Interviewer: What surface of the target does this binder cover?

Designer: It covers a patch of strands, flanked by helix and loops, on an N-acetyltransferase from Rhodobacterales. The binder is a nanobody, whose recognition loops are called CDR1, CDR2 and CDR3. All structures here are predicted, and every verdict on binding is computed from them rather than measured.

Interviewer: The target sequence is: MSPRFPEFSRDMRAGEEGAVDDLLTRAYGDASAARVIGDLRRSGLVAGEVVLPYRGTIVGYYALSRMQAPDDLLCVGPMAIDPDWQRAGHGRRLIGLLAEWARLTKQGVIAKGPQGFFLRAGFRSVADDIAIAGPERDLPELRFPAALGR

The starting nanobody is: QVQLQESGGGTVQPGGSLKLSCSAAPESVRYIVGMGWFRQAPGQEREFVAGIRWLSGSTYYADSVKGRFTISRDNAMNAVYLQMNSVKAEDTAVYYCAAERNAGRVDSPSSYDYWGQGTQVTVSS

The two are predicted to dock like this:
Amino acid sequence: MSPRFPEFSRDMRAGEEGAVDDLLTRAYGDASAARVIGDLRRSGLVAGEVVLPYRGTIVGYYALSRMQAPDDLLCVGPMAIDPDWQRAGHGRRLIGLLAEWARLTKQGVIAKGPQGFFLRAGFRSVADDIAIAGPERDLPELRFPAALGR
Amino acid sequence: QVQLQESGGGTVQPGGSLKLSCSAAPESVRYIVGMGWFRQAPGQEREFVAGIRWLSGSTYYADSVKGRFTISRDNAMNAVYLQMNSVKAEDTAVYYCAAERNAGRVDSPSSYDYWGQGTQVTVSS
Repeated sequence: MSPRFPEFSRDMRAGEEGAVDDLLTRAYGDASAARVIGDLRRSGLVAGEVVLPYRGTIVGYYALSRMQAPDDLLCVGPMAIDPDWQRAGHGRRLIGLLAEWARLTKQGVIAKGPQGFFLRAGFRSVADDIAIAGPERDLPELRFPAALGR
Repeated sequence: QVQLQESGGGTVQPGGSLKLSCSAAPESVRYIVGMGWFRQAPGQEREFVAGIRWLSGSTYYADSVKGRFTISRDNAMNAVYLQMNSVKAEDTAVYYCAAERNAGRVDSPSSYDYWGQGTQVTVSS
């Protein structure tokens, strides 16, 4: 059997929200992440949503949202790789592209939560549960979008 | 904030080519997640031409320009280009560069927070 590989990551398209919700629900085991992204979209803070497609399905996803403070930083979340696709390096590659994008565009991207995965993908630790990609900078007090901090 | 500078407008014959450029100051790129081109002919509403998202590199085109126009960006991520090939008389318009702070509908002017002053493109014999 030939190995399967996802297609190149791209912007989420209009109409793919349901497939993303299903992916997030499978990966998290409940609807919590799908509710978070729904709230983020309604708040108008979403800076981008990226999908990892495979033959008409979505097997990977992350969202970026603009920080409430400082407002020149972005934060990542929610994020998922389909459980049937996990532990094959696809998450590291997907988030590695994000880290490289942050470096090239000189944008700061904050990840909150357990750090091991993000550090392996090219983020740097700045606190116990905070990592950053992009240029070195002083970080003031961080204020995340409300939907993420729940 | 973000100031956008267009260049490259002018007169071109039908079937010809023209390249438009739009740049933002390097310090402004942290506020931008995508850029696009819109155009407005006299007596008409501003219409979407092409867009590109910084994060994914995804490109978007109005049906009227698909296959003829190409949007691209530079490596510094502070400029975009619109390569216009096989131009037609109906491409005559003022072309506006725009940038979005957060991702909205790529083809909606209301999704774009920053706008250039516009550059005239005239397609004439």

Numbering runs sequentially along each chain, with no antibody scheme. What happens with p.Asn102Thr?

Designer: In CDR3, Asn102 hydrogen-bonds to the target's Arg66 and Gly44 backbone and rests against its Leu45. The candidate ranks far lower than the start. No reliable binding arrangement emerges, so I can only suggest that the shorter, branched threonine fits poorly in this version of the nanobody.

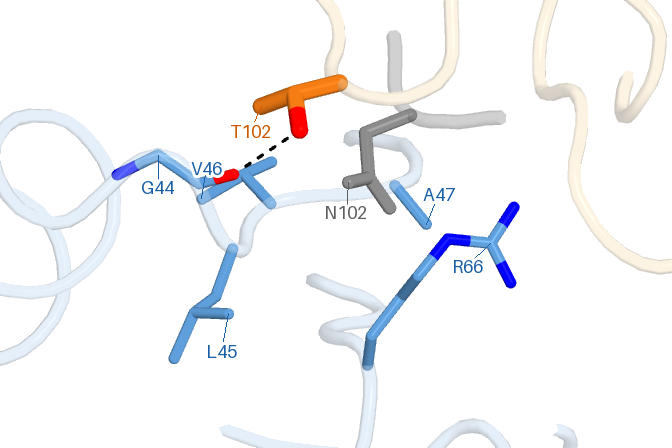
The p.Asn102Thr site, with the old side chain gray, the new one orange, and target residues including Gly44, Leu45 and Arg66 blue. Only one of the repeated predictions is pictured each time, with dashes for its possible hydrogen bonds; the description keeps to bonds found in a majority of the models.

Interviewer: What about p.Tyr60Asn?

Designer: Tyr60, in CDR2, hydrogen-bonds to the target's Asp11. The replacement is predicted to impair binding. Asparagine keeps no steady contact, probably because it cannot reach as far, and the binder's Asn102 also loses touch with the target's Leu45.

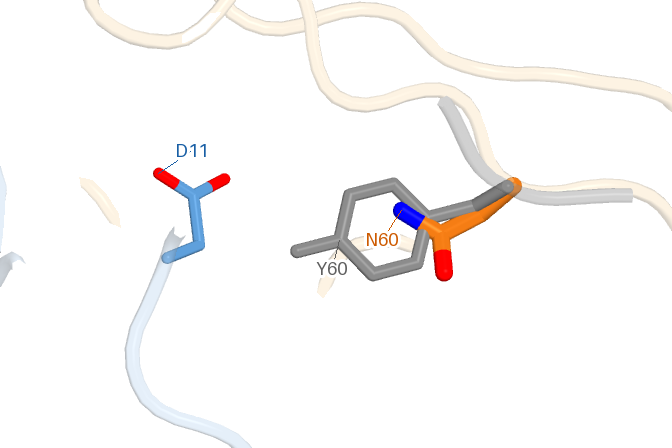
The p.Tyr60Asn site with target Asp11.

Interviewer: And p.Ala103Tyr?

Designer: Ala103 in CDR3 forms a backbone-to-backbone hydrogen bond with the target's Val46 and sits against its Ala47. Tyrosine ranks far lower, with no dependable placement on the target. Backbones that close may leave no room for an aromatic ring.

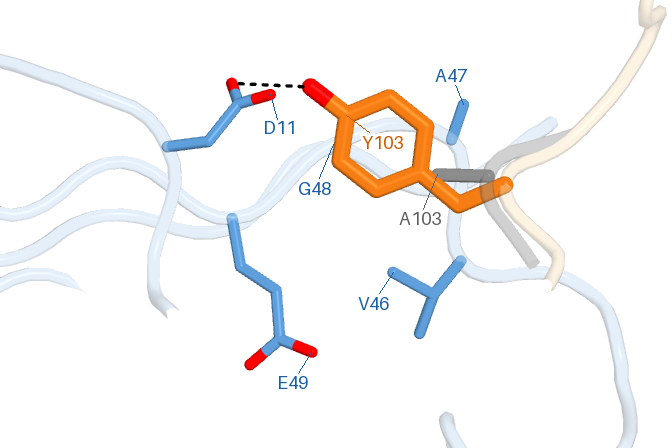
The p.Ala103Tyr site with target Val46, Ala47 and Gly48.

Interviewer: How does p.Leu55Asn fare?

Designer: Leu55 in CDR2 nestles among the target's Val50, Tyr62, Leu64 and Trp101. The replacement is predicted to impair binding severely, and the modelled complex is uncertain. Asparagine is near leucine in size, but its amide would probably give up water without finding good partners in this hydrophobic pocket.

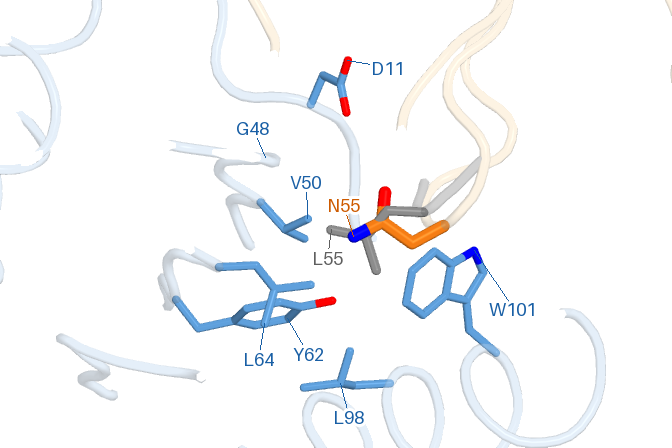
The p.Leu55Asn variant laid onto the earlier design's pose, with target Val50, Tyr62, Leu64 and Trp101.

Interviewer: What comes of pairing p.Val29Ile with p.Ser56Arg?

Designer: Val29 in CDR1 has a backbone hydrogen bond with the target's Gln107, while Ser56 in CDR2 lies against the target's Arg10 and Asp11. The pair ranks far higher than the start, and both replacements carry forward in the best design so far.

Arg56 keeps serine's contacts, hydrogen-bonds to the target's Ser9 and reaches its Val50. Ile29 only grazes the target's Thr105 and Gln107. The binder also gains hydrogen bonds from Arg30 to target Arg66 and from Ser58 to target Asp11. It loses Arg53's salt bridge to target Asp11, Trp54's packing against target Trp101 and Leu55's contact with target Tyr62. Arginine's long chain and polar tip plausibly suit this mixed surface, but neither replacement is seen alone, so the credit cannot be divided.

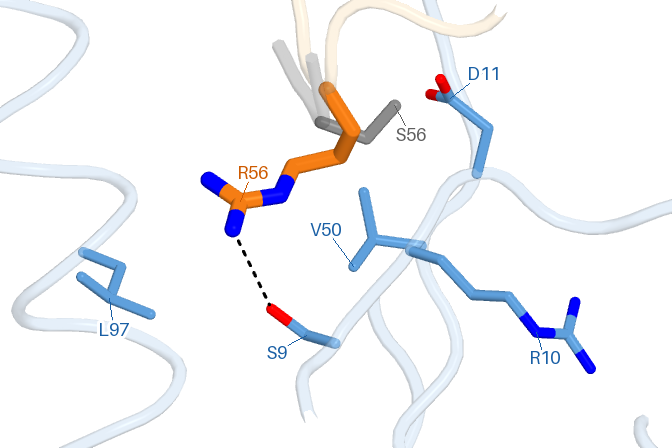
The p.Ser56Arg site with target Ser9, Arg10, Asp11 and Val50.

Interviewer: What about p.Tyr31Glu with p.Trp54Ile?

Designer: Tyr31 in CDR1 leans on the target's Asp72, and Trp54 in CDR2 has a backbone hydrogen bond with the target's Trp101. This candidate ranks far lower than the best design so far and has no trustworthy pose. Glutamate may be repelled by the aspartate, or branched isoleucine may disturb CDR2, or both.

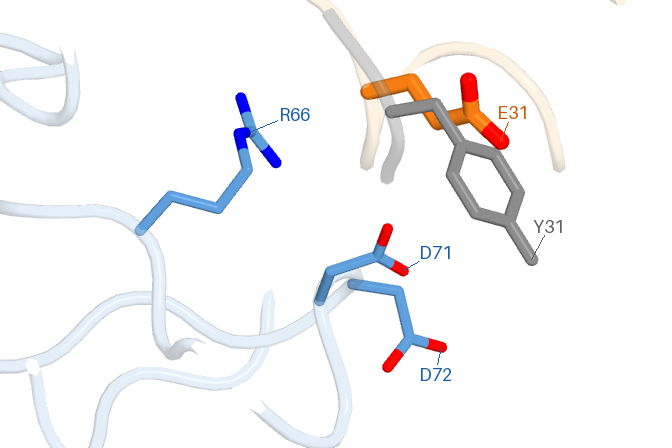
The p.Tyr31Glu site with target Arg66, Asp71 and Asp72.

Interviewer: And p.Ser58Arg?

Designer: Ser58 in CDR2 sits against the target's Asp11 and hydrogen-bonds to it, partly through backbone. Arginine is predicted to impair binding greatly, leaving the contacts unclear. A positive charge sounds attractive beside aspartate, but this close fit probably calls for something small.

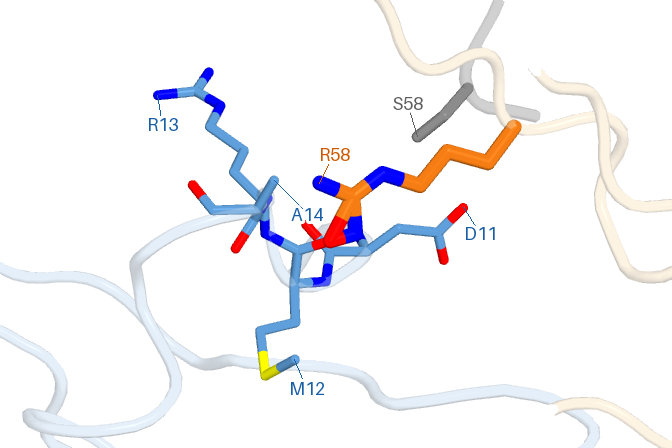
The p.Ser58Arg site with target Asp11, Met12 and Arg13.

Interviewer: How does p.Leu55Asn behave in the present design?

Designer: The binder's Leu55 now touches the target's Gly48, Val50, Leu64 and Trp101. Again the candidate ranks far lower and cannot be placed reliably. The same result in two settings strengthens the inference that this pocket needs a nonpolar occupant.

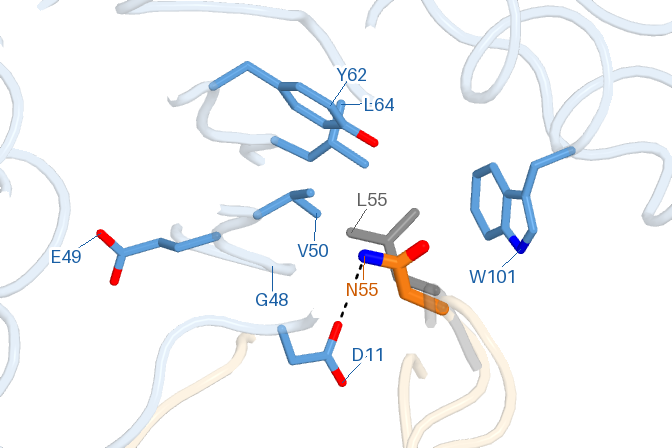
The p.Leu55Asn site with target Gly48, Val50, Leu64 and Trp101.

Interviewer: What do p.Arg30Phe and p.Asn102Gln do together?

Designer: Arg30 in CDR1 lies against the target's Asp72, forming a salt bridge, and has a backbone hydrogen bond with target Arg66. The binder's Asn102 engages target Gly44, Leu45 and Arg66. Predicted binding is greatly impaired, with no convincing complex. Phenylalanine cannot form the salt bridge, and glutamine pushes the amide farther out, so either could contribute.

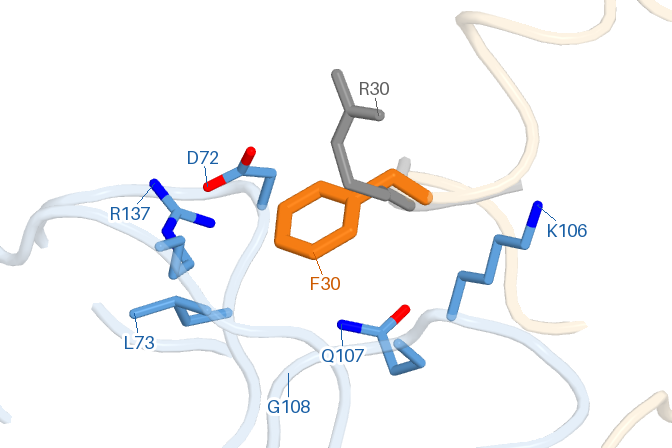
The p.Arg30Phe site, with the variant laid onto the earlier design's pose near target Asp72, Gln107 and Arg137.

Interviewer: What about p.Trp54Phe?

Designer: The binder's Trp54 still has its backbone hydrogen bond with the target's Trp101. Phenylalanine is predicted to improve binding and joins the best design so far. It makes the same bond, so the contacts don't explain the gain, though tryptophan's larger ring appears unnecessary.

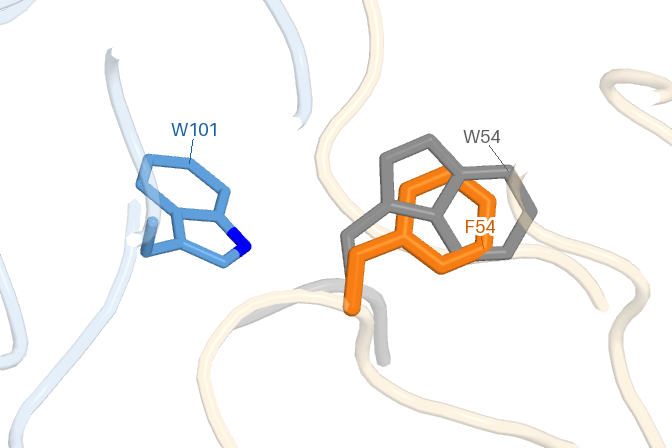
The p.Trp54Phe site with target Trp101.

Interviewer: And p.Arg56Lys with p.Asn102Gln?

Designer: The binder's Arg56 spans target Ser9, Arg10, Asp11 and Val50, while its Asn102 meets target Gly44, Leu45, Val46 and Arg66. The candidate ranks far lower. Lysine retains arginine's partners, while glutamine keeps Gly44 and Leu45 but loses Val46 and Arg66. The binder's Leu55 and Ala103 also lose contact with target Gly48 and Ala47, respectively. Glutamine's extra length may unsettle CDR3, but lysine could share the blame.

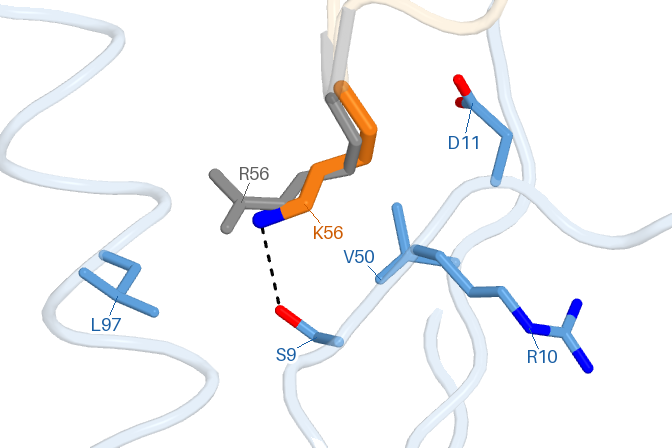
The p.Arg56Lys site with target Ser9, Arg10, Asp11 and Val50.

Interviewer: How does p.Asn102Thr behave in the present design?

Designer: The binder's Asn102 has those same partners, with hydrogen bonds to the target's Gly44 backbone and Arg66. This time the candidate ranks about the same, and asparagine stays. Threonine keeps the Gly44 bond and fits against target Gly44, Leu45 and Val46, but gives up Arg66. The binder's Ile29 and Ile32 gain backbone hydrogen bonds with target Gln107, which may compensate. A replacement's cost seems to depend on the rest of the interface.

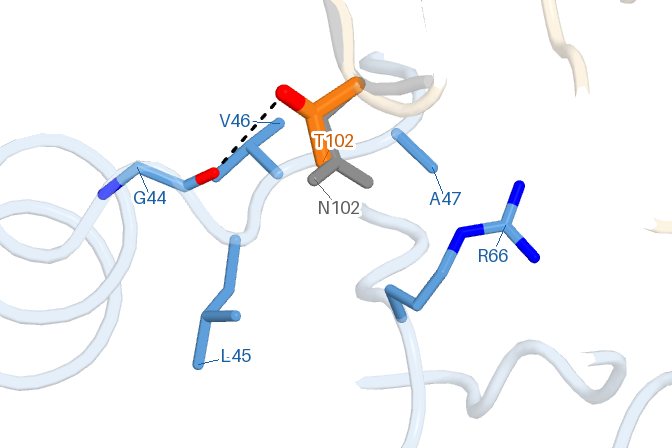
The p.Asn102Thr site with target Gly44, Leu45, Val46 and Arg66.

Interviewer: What happens with p.Ser58Asp plus p.Asn102Leu?

Designer: Both original binder residues make hydrogen bonds, Ser58 to target Asp11 and Asn102 to target Gly44 and Arg66. Together the replacements are predicted to impair binding sharply, and the pose is unreliable. Aspartate would put like charges side by side, while leucine's side chain cannot hydrogen-bond. Either might account for the drop.

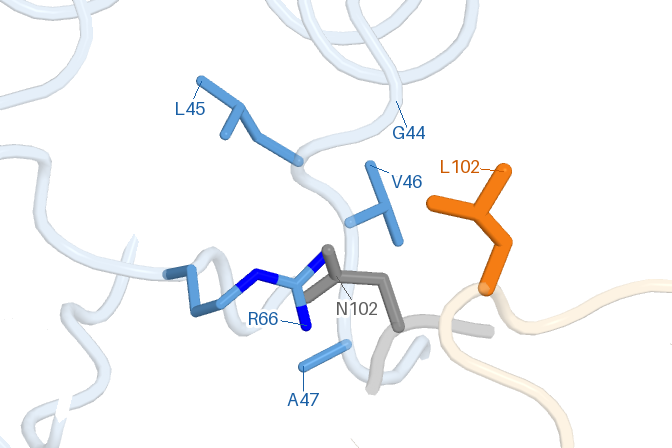
The p.Asn102Leu site with target Gly44, Leu45 and Arg66.

Interviewer: And p.Tyr31Arg?

Designer: The binder's Tyr31 rests on target Asp72 and has a backbone hydrogen bond with target Arg66. Arginine ranks lower. It keeps both contacts and adds a salt bridge to target Asp71, but the binder's Arg30 loses its packing and salt bridge with Asp72, also moving away from the target's like-charged Arg137. The adjacent arginines may compete for one acidic patch.

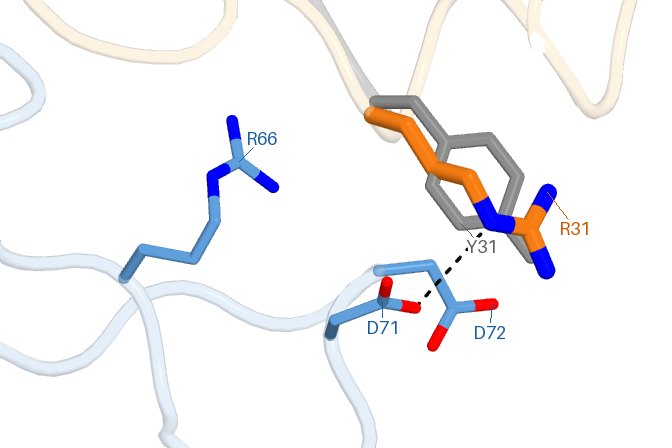
The p.Tyr31Arg site with target Arg66, Asp71 and Asp72.

Interviewer: What about p.Arg30Asn with p.Asn102Leu?

Designer: The binder's Arg30 pairs with target Asp72, and both it and Asn102 bond to target Arg66, with Asn102 also holding the target's Gly44 loop. The candidate ranks far lower, without a credible bound arrangement. Losing the charge, the amide at 102, or both could be responsible.

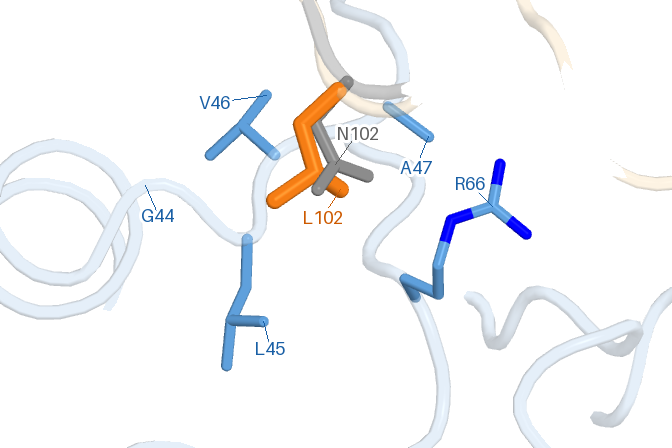
The p.Asn102Leu site, with the variant laid onto the earlier design's pose near target Gly44, Leu45 and Arg66.

Interviewer: How do p.Ile29Ser and p.Tyr31Arg fare together?

Designer: In CDR1, Ile29 brushes the target's Thr105 and Gln107, and Tyr31 meets its Arg66 and Asp72. The pair is predicted to impair binding greatly. Serine has no lasting contact, and arginine only skims target Arg66 and Asp71. The binder's Arg30 and Leu55 lose their packing against target Asp72 and Gly48, respectively. The drop exceeds that for p.Tyr31Arg alone, suggesting that isoleucine helps shape the loop despite its light contact.

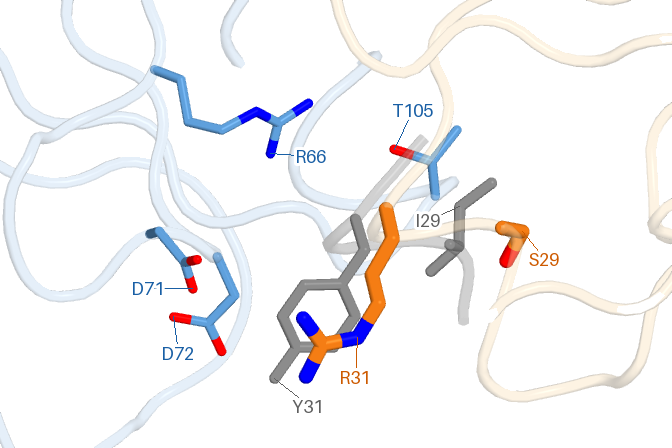
The p.Tyr31Arg and p.Ile29Ser sites with target Arg66, Asp71, Asp72 and Thr105.

Interviewer: Which design is best overall?

Designer: The one carrying p.Val29Ile, p.Trp54Phe and p.Ser56Arg. It ranks far higher than the start, and its interface is predicted with confidence.

Its sequence is: QVQLQESGGGTVQPGGSLKLSCSAAPESIRYIVGMGWFRQAPGQEREFVAGIRFLRGSTYYADSVKGRFTISRDNAMNAVYLQMNSVKAEDTAVYYCAAERNAGRVDSPSSYDYWGQGTQVTVSS

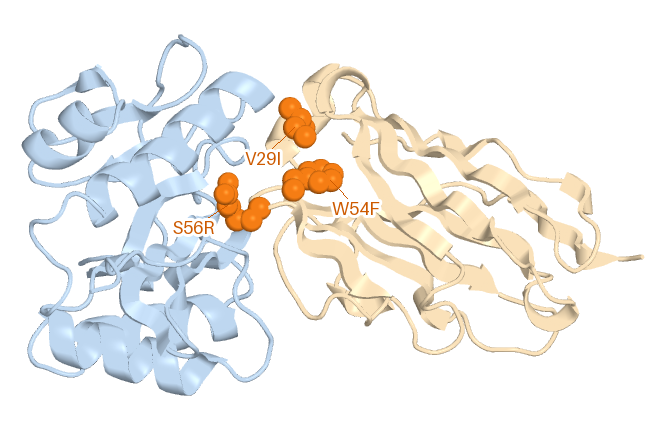
The whole final complex, with the target pale blue, the binder pale orange and side chains that differ from the start as orange spheres.

Interviewer: So what does this target want from a binder?

Designer: In CDR2, the predictions favor hydrophobic Leu55 in the target's pocket around Val50, Leu64 and Trp101, phenylalanine over tryptophan at 54, and small, polar Ser58 beside target Asp11. Long, positive Arg56 across the target's Ser9 loop is favored together with Ile29 in CDR1. Elsewhere in CDR1, they favor positive Arg30 and aromatic Tyr31 against target Asp72. In CDR3, they favor small Ala103 and a compact polar residue at 102, where asparagine is more dependable than threonine. The binder's Arg101 forms a salt bridge with target Asp71, though no candidate tests it.

The predictions argue against asparagine at 55 or 60, bulk at 58 or 103, and a second arginine at 31. Acidic residues at 31 or 58, serine at 29, an uncharged residue at 30, and glutamine or leucine at 102 also look unfavorable, although that evidence comes only from paired replacements.